Mutating a minibinder against the molybdopterin synthase catalytic subunit

The target is the catalytic subunit of a bacterial molybdopterin synthase, an enzyme of molybdenum cofactor biosynthesis. The binding site spans helices, strands and loops, with aromatic and other nonpolar side chains bordered by charged ones.

Target sequence: MHIEILISPSVITPPASSVDAGVGALATFTGTVRGSENDQPISALVYEAYQPMAETVMHRLLTELAATHPCHFVFVQHRTGTVPVGEAAIHIAVQAKHRAPAFALLAAFMDRLKQDVPIWKTDTLPA

Starting binder, 63 residues: QSNMTREENIEKFEEYKESYLRRKLEKIKRLSGGEREEMKREVEEVVREMLAKFDRILAEEFR

Structure prediction before any mutation:
Amino acid sequence: MHIEILISPSVITPPASSVDAGVGALATFTGTVRGSENDQPISALVYEAYQPMAETVMHRLLTELAATHPCHFVFVQHRTGTVPVGEAAIHIAVQAKHRAPAFALLAAFMDRLKQDVPIWKTDTLPA
Amino acid sequence: QSNMTREENIEKFEEYKESYLRRKLEKIKRLSGGEREEMKREVEEVVREMLAKFDRILAEEFR
């Protein structure tokens, strides 16, 4: 499985996907910043990442998950710094031969990312 | 991580945590009453999350 990871302050723009002839499924997830945090209106979340350990952990998790959910390609993008309401904090694209392993890998990775990857919401900005 | 020892990562994690705390304590100094207590609680929660993740990273990446 080919893995690409980008953790940076750059704005997340949905990529134009190029799929190989063996790919029959493209599953994506985009996490957007909502307008409230702890019942308080906000204008942005601030994310920090402990790098490059964040990338190392993501890569290990995806490698382990590929053993049970074989996929062709995974792209993970997580934004750091100030992420305004309505903008994407995370985008993940999974390409596989069939949809079942694509959905399974994506769901499992999201759970492990929240649990194990050293990325935190460290601040909010007021509305 | 793969290039640093377990002990070097412990030191780096401590520096990262202390940098975060220093920044937040500067903001807390400028608050009072309920806003100060709310920010203290938020900082305690984030630090708890940092420590839990760091413990797991040390266990998984440096076995």

Every structure described here is a computed model, and every binding outcome is a prediction drawn from such models rather than a measurement.

The binder starts with two helices on the site. Helix 1 meets target Glu48, Tyr50 and the strand carrying Trp120, Thr122 and Asp123. Helix 2 meets target Met53, Val57, Arg60 and the stretch from Gln115 to Trp120. Each variant mutates the current lead, meaning the best binder so far, and is compared with it. The starting design is the first lead.

Variant 1. The mutation p.Phe62His changes a residue in the binder's C-terminal loop that rests against target Met53. It is predicted to weaken binding, and the starting design stays the lead. Histidine finds no stable partner, and binder Glu60 and Glu61 lose contacts with the target helix bearing Arg60. The smaller, more polar ring probably holds this end of the binder less well against methionine.

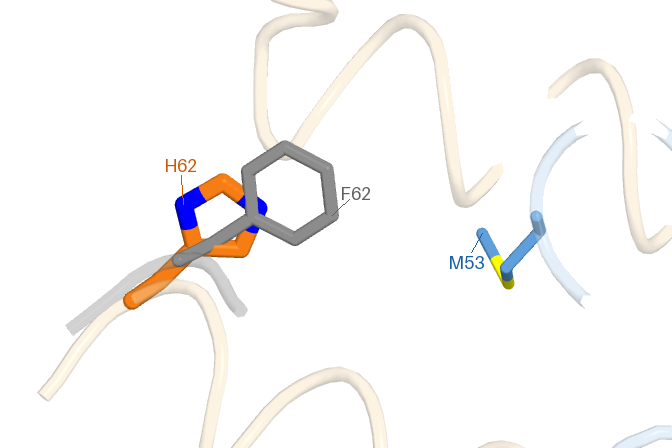
The p.Phe62His site beside target Met53, with the old side chain in gray, the new one in orange and the target residue in blue. Throughout, dashed lines are the polar contacts of just the one model drawn; the text goes by what most predictions agree on, which may be fewer bonds.

Variant 2. Here p.Tyr16Phe is paired with p.Glu42Lys. Binder Tyr16, in helix 1, hydrogen bonds to target Glu48 and lies against Trp120, while binder Glu42, in helix 2, only grazes target Asn38. The pair is predicted to strengthen binding, and this variant becomes the current lead. Phe16 nestles among target Glu48, Ala49, Tyr50 and Trp120, whereas Lys42 just brushes target Thr124. Broader ring packing may repay the lost hydrogen bond, although neither mutation is tested alone.

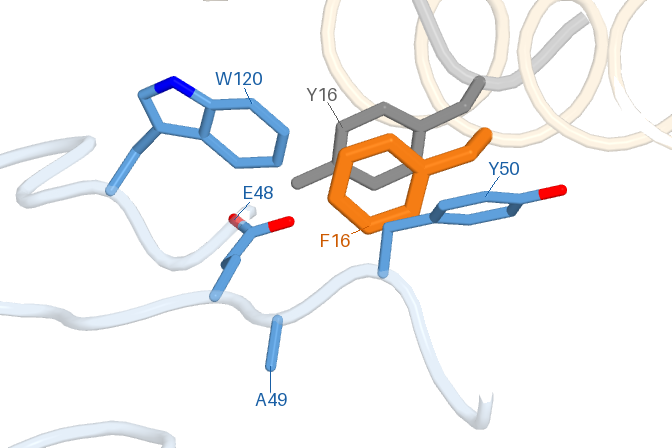
The p.Tyr16Phe site with target Glu48, Ala49, Tyr50 and Trp120.

Variant 3. This variant combines p.Gln1Ser and p.Asn9Met. The binder's terminal Gln1 skims target Thr56, and its Asn9, in helix 1, hydrogen bonds to target Tyr50 through both backbone and side chain. Predicted binding is much weaker, so both mutations are dropped. Ser1 has no lasting contact, and Met9 leans on target Met53 instead of bonding to Tyr50. Losing that polar attachment is the likely cost, though this pair alone cannot establish it.

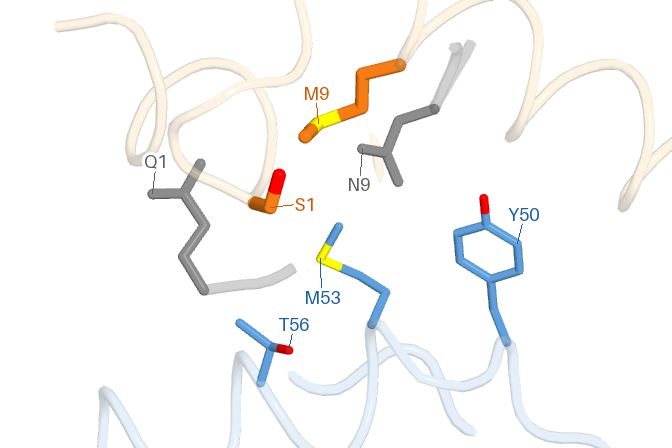
The p.Asn9Met and p.Gln1Ser sites with target Tyr50, Met53 and Thr56.

Variant 4. In helix 1, p.Lys12Arg replaces a lysine lying against target Tyr50. Binding is predicted to stay about the same, and the lead is unchanged. Arginine meets the same ring, so one long, flexible, positive side chain seems to stand in for another.

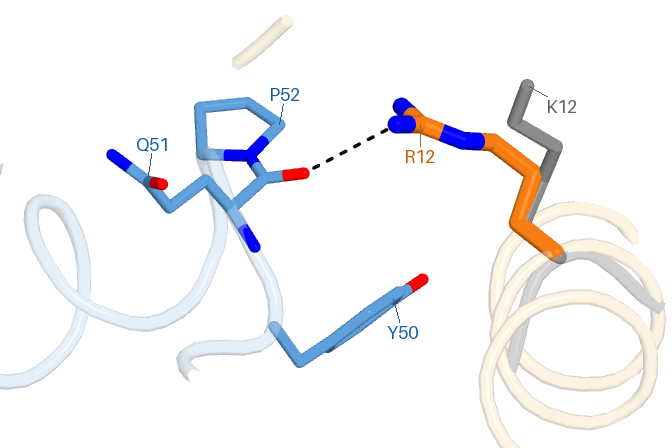
The p.Lys12Arg site with target Tyr50, Gln51 and Pro52.

Variant 5. With p.Lys12Ile, the same lysine beside target Tyr50 becomes a branched hydrocarbon. This is predicted to weaken binding greatly and is not kept. Isoleucine still touches that tyrosine, so the contacts do not explain the loss. Its branching close to the backbone may fit the space poorly.

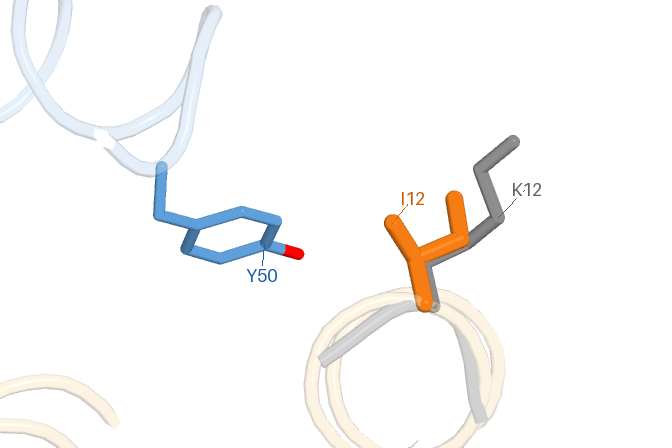
The p.Lys12Ile site beside target Tyr50.

Variant 6. The charge reversal p.Arg56Glu alters a helix 2 residue that forms a salt bridge with target Asp116 and a hydrogen bond to the backbone of target Gln115. Predicted binding hardly moves, and the lead keeps arginine. Glu56 now puts a negative charge near target Asp116, which would ordinarily be unfavorable. Perhaps water screens the charges enough that neither attraction nor repulsion counts for much.

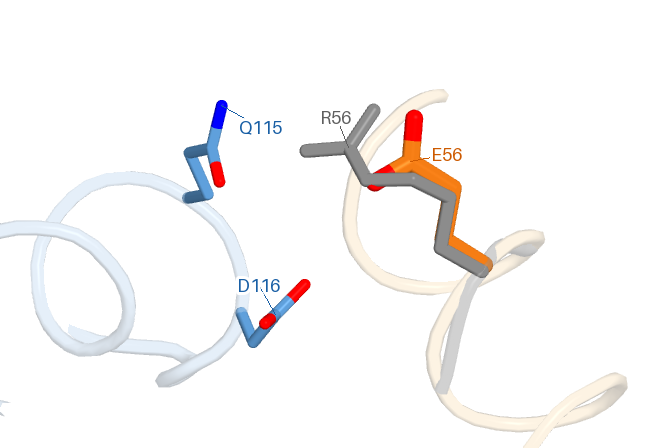
The p.Arg56Glu site with target Gln115 and Asp116.

Variant 7. The mutation p.Phe62Leu exchanges the ring resting on target Met53 for an aliphatic side chain. A large weakening of binding is predicted, so phenylalanine stays. Leucine makes no persistent contact, and binder Glu61 loses its packing against target Arg60. Together with the histidine result, this suggests that neither a ring nor hydrophobicity alone replaces phenylalanine.

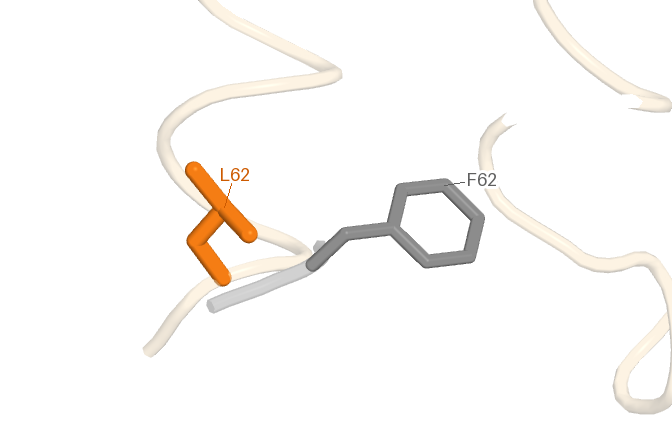
The p.Phe62Leu site, with the previous binder overlaid on the new pose and no target residue close enough to draw.

Variant 8. Near the end of helix 2, p.Glu60Tyr replaces a glutamate that forms a salt bridge with target Arg60. The prediction shows essentially no change in binding, and the lead stands. Tyrosine lies against target Arg60 and Glu64 and hydrogen bonds to the latter, plausibly trading one interaction for others of similar worth.

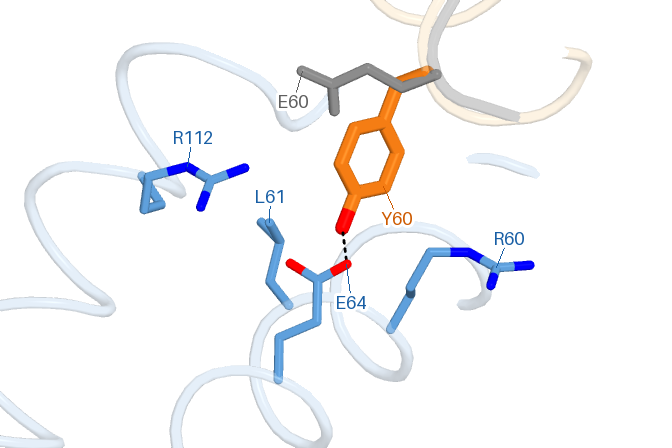
The p.Glu60Tyr site with target Arg60, Leu61, Glu64 and Arg112.

Variant 9. Both helices change with p.Tyr20Thr and p.Ile57Leu. Binder Tyr20 lies against target Thr122 and hydrogen bonds to its backbone, while binder Ile57 sits among target Met53, Val57 and Pro118. The combination is predicted to weaken binding sharply and is discarded. Thr20 still touches target Thr122 but hydrogen bonds to Glu48 instead. Leu57 keeps the same neighbors, and binder Lys53 loses its bond to the backbone of target Ile119. The missing ring, the altered branching or both could be responsible.

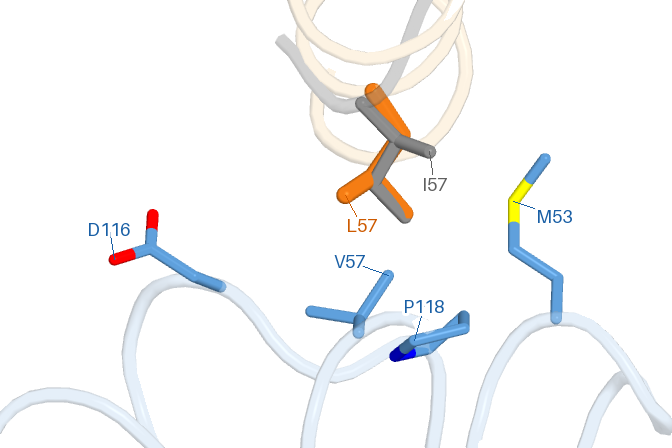
The p.Ile57Leu site with target Met53, Val57, Asp116 and Pro118.

Variant 10. In helix 2, p.Met50Ile replaces the methionine lying on target Trp120. Modelled binding becomes far weaker, and methionine is retained. Isoleucine still reaches the tryptophan, but binder Asn9 loses its backbone hydrogen bond with target Tyr50. A stiffer, branched side chain may shift how the binder sits, with effects reaching the other helix.

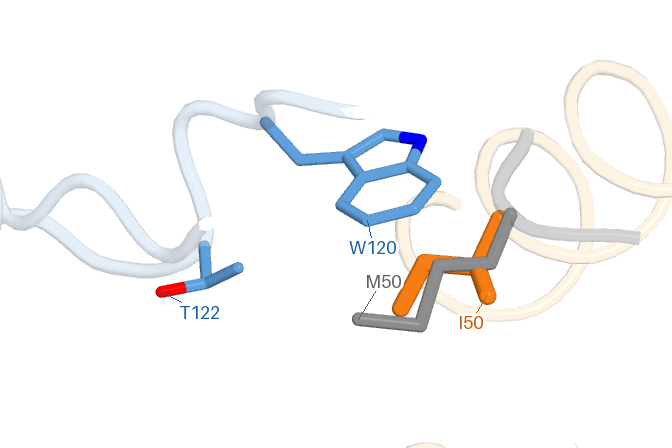
The p.Met50Ile site with target Trp120 and Thr122.

Variant 11. The mutation p.Lys12Leu returns to the lysine against target Tyr50. It is predicted to weaken binding, less severely than isoleucine does, and is not adopted. Leucine also touches the tyrosine, so the contacts again give no explanation. Simply making this side chain more hydrophobic does not appear to help.

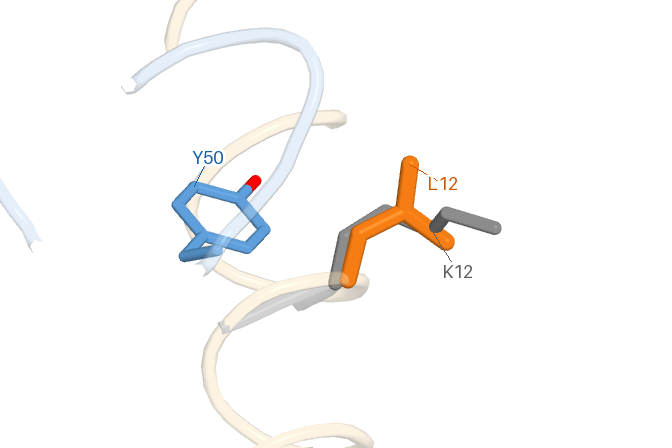
The p.Lys12Leu site beside target Tyr50.

Variant 12. In the binder's N-terminal loop, p.Ser2Asn changes a serine that only grazes target Thr56. Binding is predicted to be much as before, leaving the lead in place. Asparagine makes the same glancing contact, which suggests that this position contributes little.

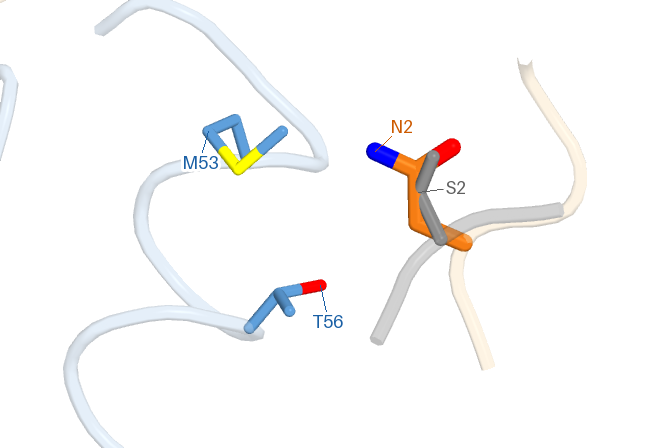
The p.Ser2Asn site with target Met53 and Thr56.

Variant 13. This variant carries p.Lys24Ile and p.Glu61Asp. Binder Lys24, in helix 1, touches target Asp123 and pairs with its charge; binder Glu61, in helix 2, does likewise with target Arg60 and also touches Val57. Together the mutations are predicted to weaken binding, and neither is kept. Ile24 stays against target Asp123 without a salt bridge, while Asp61 keeps its bridge but no longer reaches target Val57. Either loss could matter, and new contacts from binder Lys27 and Lys53 apparently do not compensate.

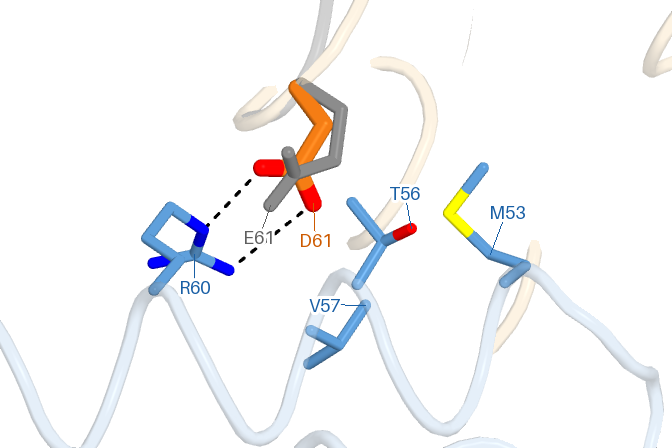
The p.Glu61Asp site with target Met53, Thr56, Val57 and Arg60.

Variant 14. Here p.Phe16Gln accompanies p.Glu61Arg. Binder Phe16 sits among target Glu48, Ala49, Tyr50 and Trp120, and binder Glu61 meets target Val57 and Arg60. Predicted binding falls steeply, so the lead is unchanged. Gln16 bonds to the backbone of target Ala49 and touches Tyr50 but leaves Trp120. Arg61 loses the salt bridge and lies against target Met53. Reduced aromatic packing and a positive charge brought toward target Arg60 are both plausible causes, and they cannot be separated here.

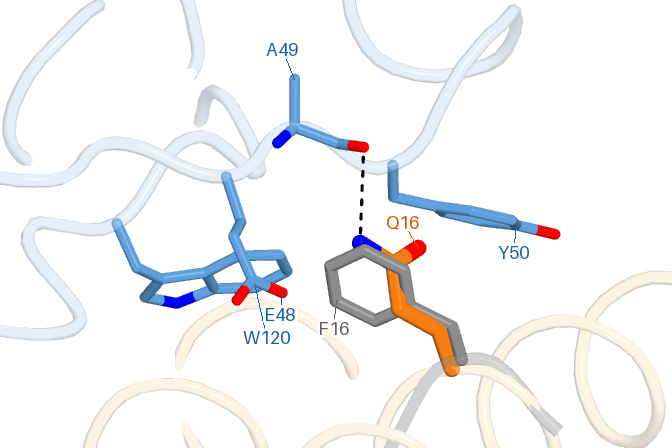
The p.Phe16Gln site with target Glu48, Ala49, Tyr50 and Trp120.

Variant 15. Now p.Gln1Ser appears alone, replacing the glutamine that skims target Thr56. No appreciable change in binding is predicted, and the lead keeps glutamine. Serine only brushes target Pro52. This points to p.Asn9Met as the main source of the large loss in variant 3.

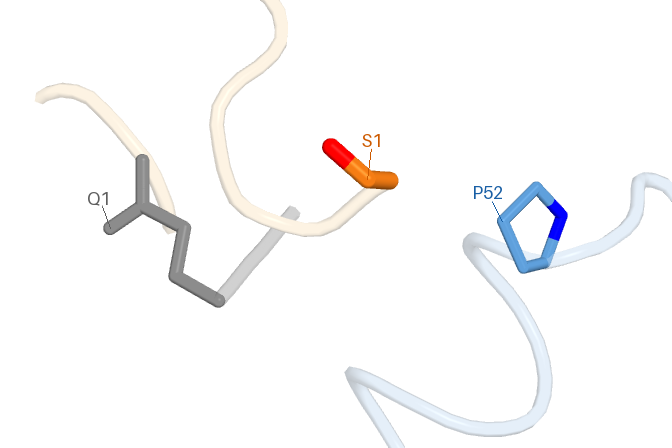
The p.Gln1Ser site beside target Pro52, with the previous binder overlaid on the new pose.

Variant 16. The mutation p.Lys12Gly removes the helix 1 side chain lying against target Tyr50. It is predicted to strengthen binding, making this variant the current lead. Glycine scarcely touches the tyrosine, but binder Met4 now meets target Pro52, and binder Asn9 and Phe54 both reach target Met53. Although glycine usually destabilizes helices, the freed space may let the surfaces settle closer. That would fit the lack of gain from arginine, isoleucine and leucine, which all keep bulk here.

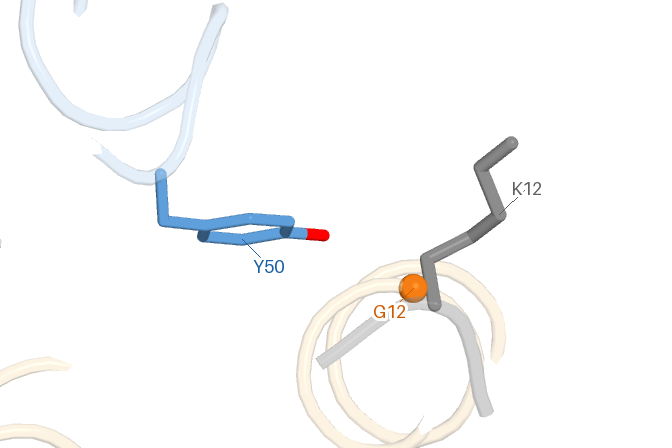
The p.Lys12Gly site beside target Tyr50.

Variant 17. In helix 1, p.Leu25Glu puts a charge at a position with no regular target contact. Computed binding stays about level, and the mutation is not carried forward. Glutamate finds no target partner either, presumably because the position lies outside the interface.

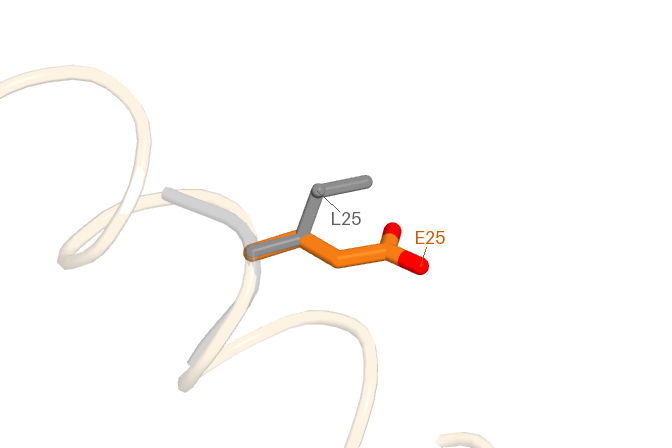
The p.Leu25Glu site, with no target residue near enough to draw.

Variant 18. Helix 2 receives p.Val46Asn and p.Lys53Leu. Binder Val46 touches target Thr122, while binder Lys53 lies along target Trp120 and hydrogen bonds to the backbones of Lys114, Val117 and Ile119. The pair is predicted to weaken binding and is set aside. Asn46 has no stable contact, and Leu53 rests against target Asp116, Pro118 and Trp120 without those hydrogen bonds. Nonpolar packing may be a poor substitute for lysine's bonds to backbone carbonyls, though the lost valine contact could also contribute.

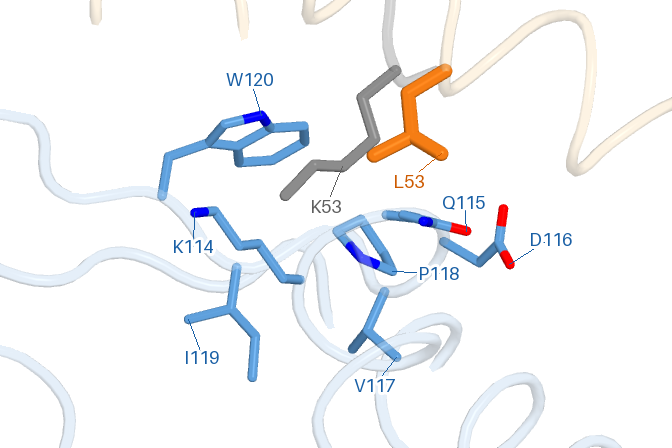
The p.Lys53Leu site with the target stretch from Lys114 to Trp120.

Variant 19. With p.Met50Arg, the methionine on target Trp120 gives way to a longer, charged residue. This is predicted to weaken binding greatly, and the lead stands. The model cannot place this binder reliably, so its contacts are unknown. Taken with the isoleucine result, it suggests that the position needs a flexible, unbranched, nonpolar side chain.

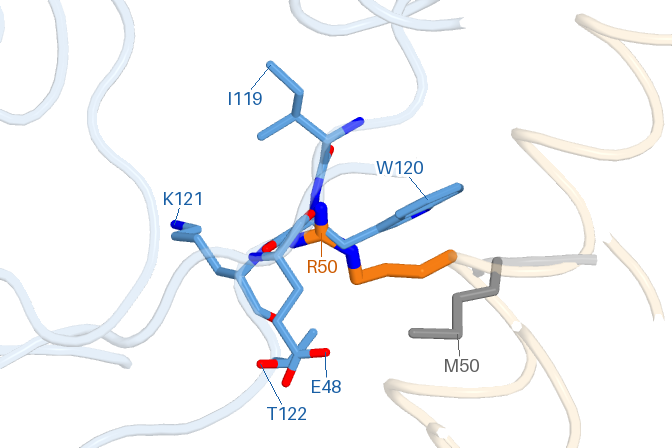
The p.Met50Arg variant overlaid on the earlier design's pose, with target Glu48, Ile119, Trp120, Lys121 and Thr122.

The best design overall is variant 16, which carries p.Lys12Gly, p.Tyr16Phe and p.Glu42Lys. It is predicted to bind more strongly than the starting design, and its interface is modelled with confidence.

Final binder: QSNMTREENIEGFEEFKESYLRRKLEKIKRLSGGEREEMKRKVEEVVREMLAKFDRILAEEFR

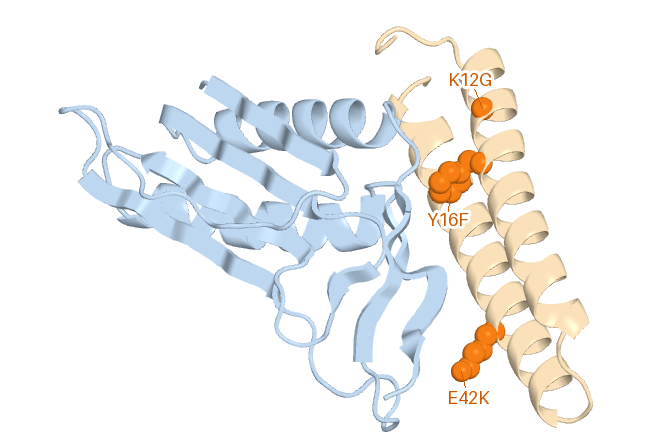
The final complex, with the target in pale blue, the binder in pale orange and side chains that differ from the start as orange spheres.

For this target, the predictions favor closely fitted nonpolar packing around its Tyr50, Trp120 and Met53. Binder Phe13, Phe16, Met50, Phe54 and Ile57 supply that surface, with the most direct evidence for methionine at position 50. Beside target Tyr50, they favor a hydrogen-bonding asparagine at binder position 9 and glycine at position 12. Phenylalanine is also preferred at binder position 62, although it is tested only in earlier leads and is not among the final design's main contacts.

Around this core, the favored design bonds to the target backbone through binder Tyr20 and Lys53, and pairs binder Lys24 with target Asp123 and binder Glu61 with target Arg60. Support for these four is less certain because it comes from double mutations. Binder Arg23 and Lys27 add untested salt bridges, while binder positions 1, 2, 25, 56 and 60 tolerate the substitutions tried. The predictions argue against branched hydrocarbons at binder position 12, isoleucine or arginine at 50, and smaller side chains at 62, and they suggest caution in trading the polar contacts at 9, 24 and 53 for hydrophobic ones.